The target is a Roadblock/LAMTOR2 domain-containing protein from Agaricomycetes: MPAELEQTLSMLSAHRSVLGYILLSRGEQVSIIRHSGVVFEGDQGKKYAAVIRRIVESVQTGLEEDSIRFMRIRTKRHELMISPDQRYLLAVLHDPAI

The starting binder is a nanobody: QVQLQESGGGLVQPGGSLRLSCAASGFTVSPFFDSWVRQAPGEGREWVSSISWSTGSTYYADSVKGRFTIARDNVKNTLYLLMDSLKSDDTAVYYCARVRLVDIGLSWGQGTQVTVSS

The site combines a helical face (target Glu4 to Leu12), strand residues including Met81, Ser83 and Leu90, and loops around His15, Arg69 and Pro96. The nanobody's CDR1 sets Phe32 against target Leu12, Val18, Met81 and His94, CDR2 meets the target's C-terminal tail, and CDR3 spans helix and strands. Numbering is sequential along each chain, not by an antibody scheme. The structures and every effect on binding are computed from a model's view of the interface, not measured.

## Mutant 1: position 55

Mutating threonine 55 to leucine in CDR2 leaves computed binding essentially unchanged. The threonine only grazes target Pro96 and Ile98, whereas leucine rests against Pro96. That extra nonpolar contact brings no evident benefit, so the starting design remains the current lead.

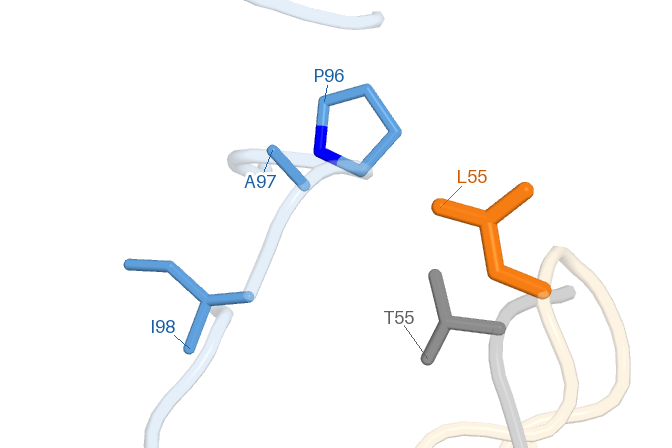
Threonine 55 to leucine near target Pro96, Ala97 and Ile98, with the old side chain gray, the new one orange and target residues blue. These views use one predicted model apiece and draw its polar contacts as dashes; some don't hold up in repeat predictions, and the text doesn't count them.

## Mutant 2: position 59

Tyrosine 59 to asparagine, also in CDR2, gives a predicted gain. Tyrosine lies against target Arg16 and hydrogen-bonds to the Ile98 backbone; asparagine touches both His15 and Arg16 and bonds to the Ala14 backbone. A compact amide may fit this polar loop more easily than a ring. The mutation is carried forward.

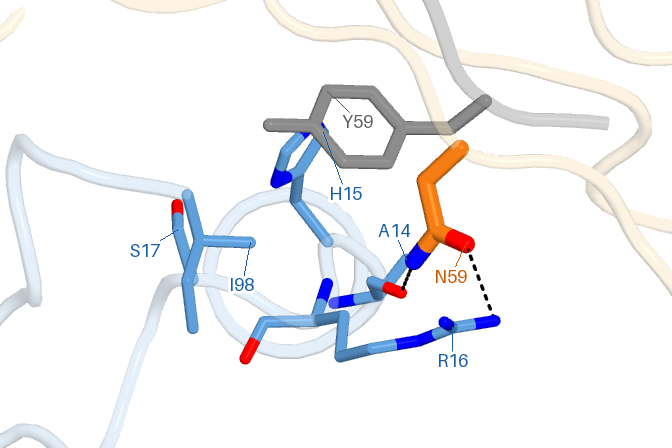
Tyrosine 59 to asparagine beside target Ala14, His15, Arg16 and Ile98.

## Mutant 3: position 104

With isoleucine 104 to tyrosine in CDR3, computed binding goes down. Tyrosine keeps the isoleucine's contacts with target Ser83, Asp85 and Leu90, reaches Leu5 and Tyr88, and adds hydrogen bonds to the target backbone. Accommodating a large, polar-tipped ring may cost more than these contacts return. Isoleucine stays.

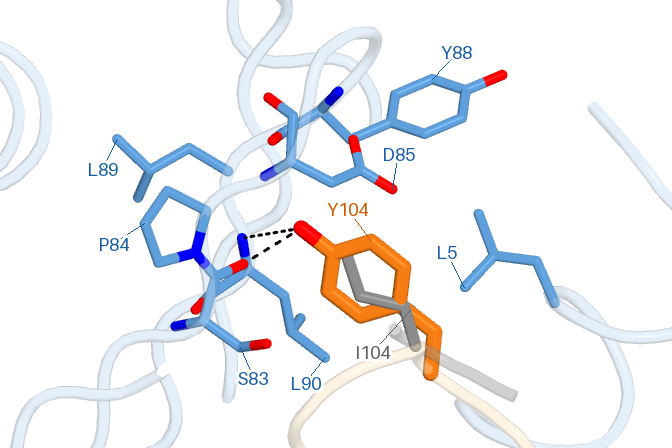
Isoleucine 104 to tyrosine among target Leu5, Ser83, Asp85, Tyr88 and Leu90.

## Mutant 4: positions 101, 103 and 106

Combining leucine 101 to tyrosine, aspartate 103 to lysine and leucine 106 to histidine brings a large predicted loss. In the current lead, binder Leu101 covers target Phe70 and Met81, binder Leu106 lies along the target helix, and the binder's Asp103 backbone bonds to target Arg87. The mutant cannot be placed reliably. More polar replacements for the leucines could be responsible, but no mutation is isolated.

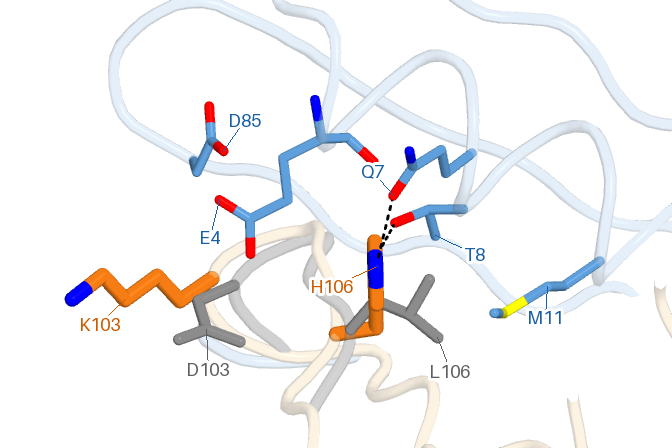
Leucine 106 to histidine and aspartate 103 to lysine, with target Gln7, Thr8, Met11 and Asp85.

## Mutant 5: position 102

Valine 102 to glycine in CDR3 sends computed binding sharply up. Valine leans on target Arg69; glycine instead makes a backbone hydrogen bond to target Ser83, taking over from binder Leu101. Binder Val29 now meets target Arg69, and binder Val99 reaches target Met11. Glycine's small size and backbone freedom probably let the loop settle better. This becomes the current lead.

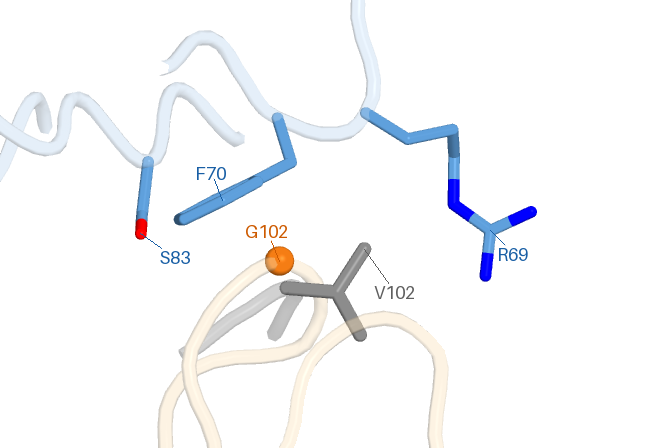
Valine 102 to glycine near target Arg69, Phe70 and Ser83.

## Mutant 6: position 52

Serine 52 to tryptophan in CDR2 underperforms in silico. Serine has no lasting partner, while tryptophan reaches target Leu12, Met81 and His94 and hydrogen-bonds to Ser17. However, binder Phe32 loses target Leu12 and Val18, suggesting that the indole competes for an already occupied patch.

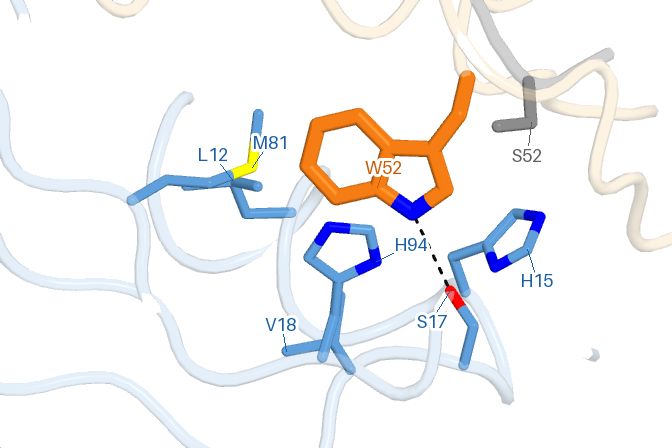
Serine 52 to tryptophan against target Leu12, Ser17, Val18, Met81 and His94.

## Mutant 7: positions 29, 50 and 99

Together, valine 29 to tyrosine, serine 50 to tyrosine and valine 99 to alanine lower computed binding steeply. Binder Tyr29 retains the contact with target Arg69. Binder Tyr50 presses on target His15, which serine only brushes, and bonds to the Arg16 backbone. In CDR3, alanine gives up the valine's contacts with target Met11 and Leu12, a plausible hydrophobic cost that cannot be separated from the other changes.

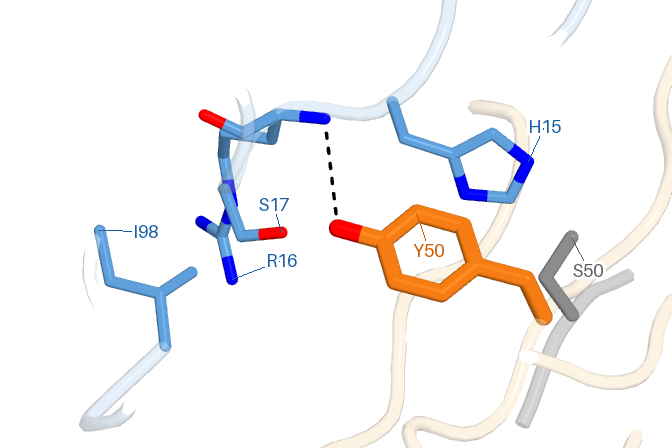
Serine 50 to tyrosine beside target His15, Arg16 and Ser17.

## Mutant 8: positions 29, 104 and 105

Valine 29 to aspartate, isoleucine 104 to valine and glycine 105 to serine produce a heavy predicted loss. Beforehand, these binder positions respectively touch target Arg69, sit on Ser83 and Leu90, and skim Glu4 and Thr8. No trustworthy arrangement emerges for the mutant, so contacts cannot identify the cause.

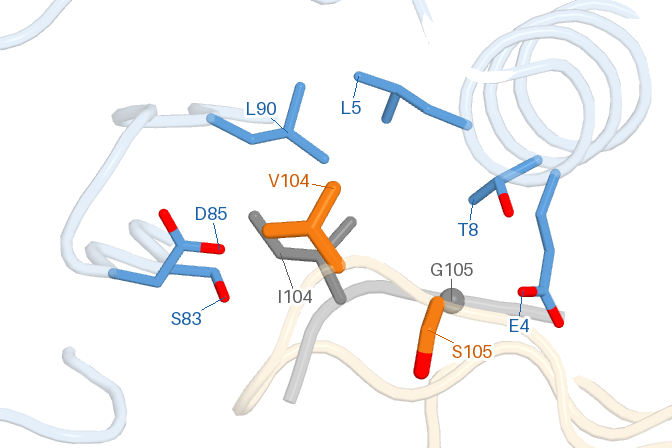
Isoleucine 104 to valine and glycine 105 to serine, with target Glu4, Thr8, Ser83 and Leu90.

## Mutant 9: position 102

Changing glycine 102 to glutamate drives computed binding far down. The backbone hydrogen bond to target Ser83 disappears, and glutamate hardly engages target Arg69, Ser83 or Asp85, forming no salt bridge. Since valine also trails glycine, this turn seems to prefer having no side chain.

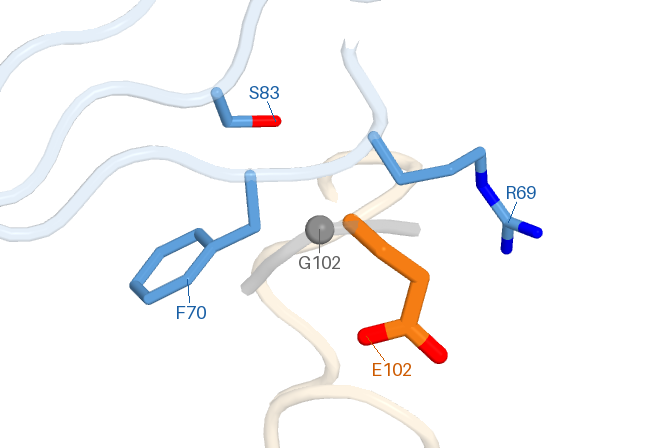
Glycine 102 to glutamate near target Arg69, Phe70 and Ser83.

## Mutant 10: positions 33, 52 and 104

The combination of phenylalanine 33 to threonine, serine 52 to tryptophan and isoleucine 104 to valine badly underperforms in silico. It removes a ring from target Met11 and His15, repeats the unfavorable tryptophan and shortens the side chain over target Leu90. The modelled complex is too uncertain to apportion blame.

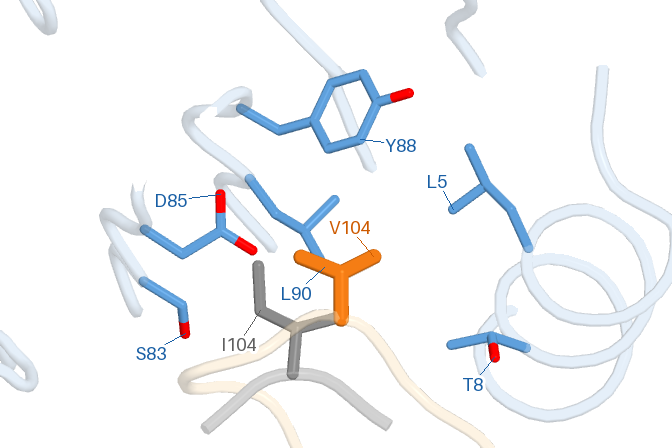
Isoleucine 104 to valine among target Leu5, Ser83 and Leu90.

## Mutant 11: position 104

Isoleucine 104 to histidine causes a large predicted loss. Histidine still contacts target Ser83 and Leu90 and adds hydrogen bonds to Ser83 and Asp85, while binder Val99 loses target Leu12. As with tyrosine, polar bonding appears a poor substitute for an aliphatic fit.

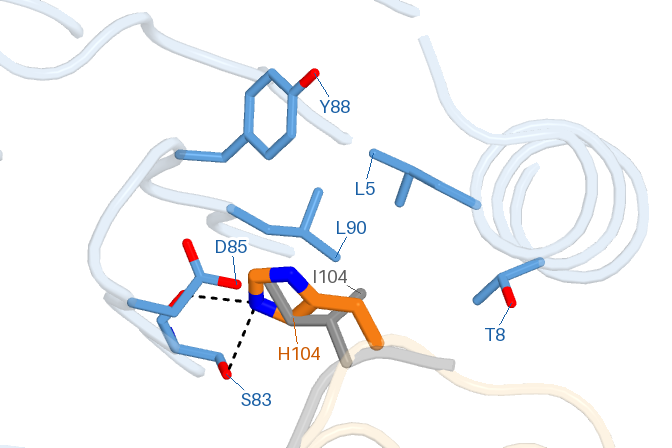
Isoleucine 104 to histidine beside target Ser83, Asp85 and Leu90.

## Mutant 12: position 104

On trimming isoleucine 104 to alanine, computed binding falls a long way. The model finds no dependable placement, but a methyl group is presumably too small to replace isoleucine against target Ser83 and Leu90. The current lead is still mutant 5.

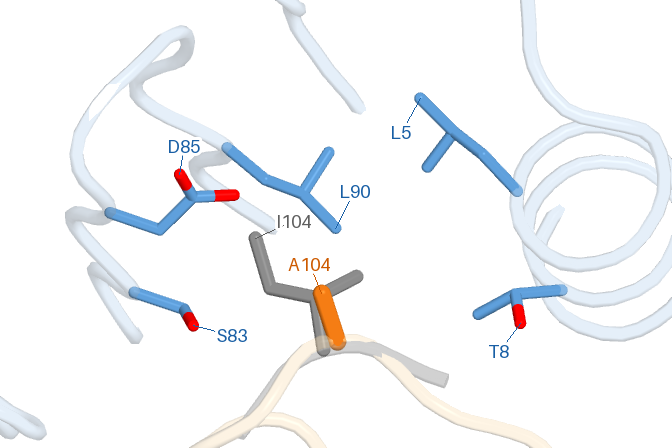
Isoleucine 104 to alanine near target Leu5, Ser83 and Leu90.

## Mutant 13: positions 29, 103 and 104

With valine 29 to aspartate, aspartate 103 to glutamate and isoleucine 104 to valine, the mutant outperforms the current lead in silico. Binder Asp29 turns a simple contact with target Arg69 into a salt bridge, and binder Val104 keeps target Leu90 while releasing Ser83. Neither acid at binder position 103 has a stable partner. The backbone bond to target Ser83 returns from binder Gly102 to Leu101.

The salt bridge is an attractive explanation, yet mutant 8 shares Asp29 and Val104, so its Ser105 may hurt, Glu103 may help, or both. All three mutations are carried forward.

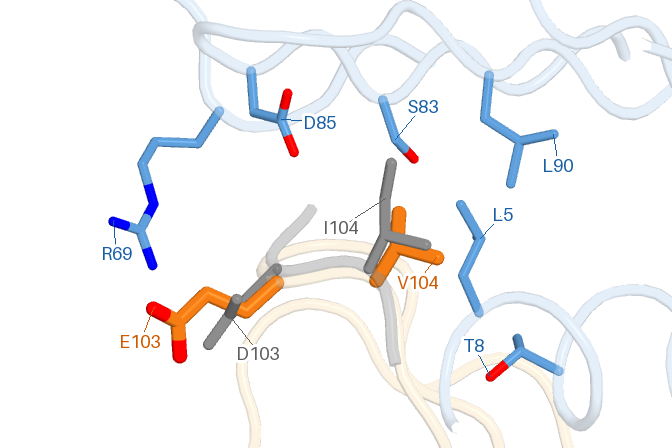
Isoleucine 104 to valine and aspartate 103 to glutamate, with target Arg69, Ser83, Asp85 and Leu90.

## Mutant 14: position 52

In this background, serine 52 to tryptophan gives a severe predicted loss. Unlike the uninvolved serine, tryptophan contacts target His15, Met81 and His94 and bonds to Ser17. Binder Phe32 loses target Val18 and His94, again suggesting competition between the rings.

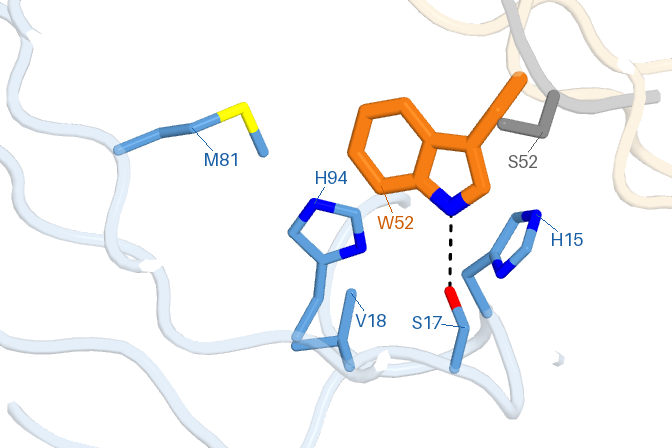
Serine 52 to tryptophan against target His15, Ser17, Met81 and His94.

## Mutant 15: positions 30, 101 and 104

Serine 30 to tryptophan, leucine 101 to isoleucine and valine 104 to tyrosine take computed binding sharply down. Each keeps its old partners, with tryptophan adding target Arg69, isoleucine adding Leu12, and tyrosine adding Leu5, Asp85 and Tyr88. Meanwhile, binder Arg100 loses its salt bridge to target Glu4, and CDR2 loses hydrogen bonds to the target's tail. The added bulk may shift the whole nanobody.

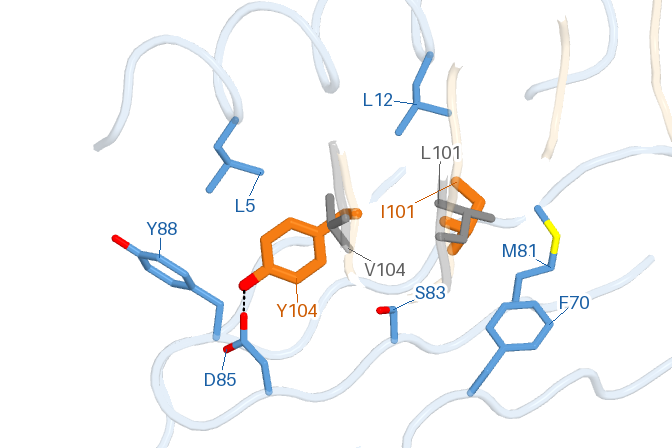
Leucine 101 to isoleucine and valine 104 to tyrosine among target Leu5, Leu12, Phe70, Met81 and Tyr88.

## Mutant 16: positions 29, 33 and 55

Aspartate 29 to tyrosine, phenylalanine 33 to glutamine and threonine 55 to serine yield a predicted loss. Tyrosine touches target Arg69 without pairing its charge, glutamine keeps target His15 but drops Met11, and serine moves from target Pro96 to Ala97 and Ile98. New hydrogen bonds elsewhere apparently fail to compensate, though the individual effects are unresolved.

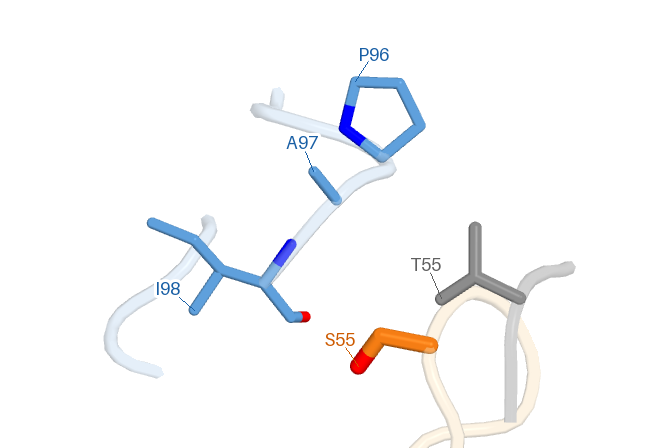
Threonine 55 to serine beside target Pro96, Ala97 and Ile98.

## What the target wants

The best design overall is mutant 13, with predicted binding far above the start: QVQLQESGGGLVQPGGSLRLSCAASGFTDSPFFDSWVRQAPGEGREWVSSISWSTGSTNYADSVKGRFTIARDNVKNTLYLLMDSLKSDDTAVYYCARVRLGEVGLSWGQGTQVTVSS

It carries valine 29 to aspartate, tyrosine 59 to asparagine, valine 102 to glycine, aspartate 103 to glutamate and isoleucine 104 to valine, and its interface is modelled with confidence.

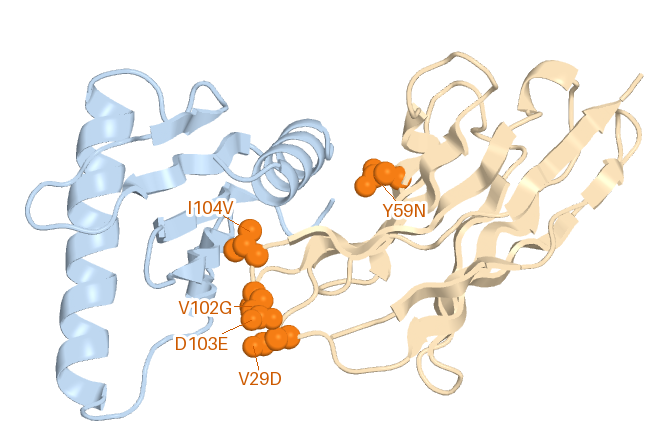
The final complex, with the target pale blue, the binder pale orange and side chains that differ from the start as orange spheres.

The predictions favor a hydrophobic center: binder Phe32, Phe33, Val99, Leu101 and Leu106 covering the surface around target Met11, Leu12, Phe70 and Met81. They prefer glycine at binder position 102, a compact amide at 59 beside target Arg16, and a medium aliphatic side chain at 104 over target Leu90. At the rim, the favored design pairs binder Asp29 with target Arg69 and binder Arg100 with target Glu4, while binder Thr55 and Ser57 hydrogen-bond to the backbone of the target's tail.

On the binder, the predictions argue against tryptophan at 52, valine or glutamate at 102, and rings or alanine at 104. Larger side chains often add contacts here while computed binding falls, so judge each new contact alongside what it displaces.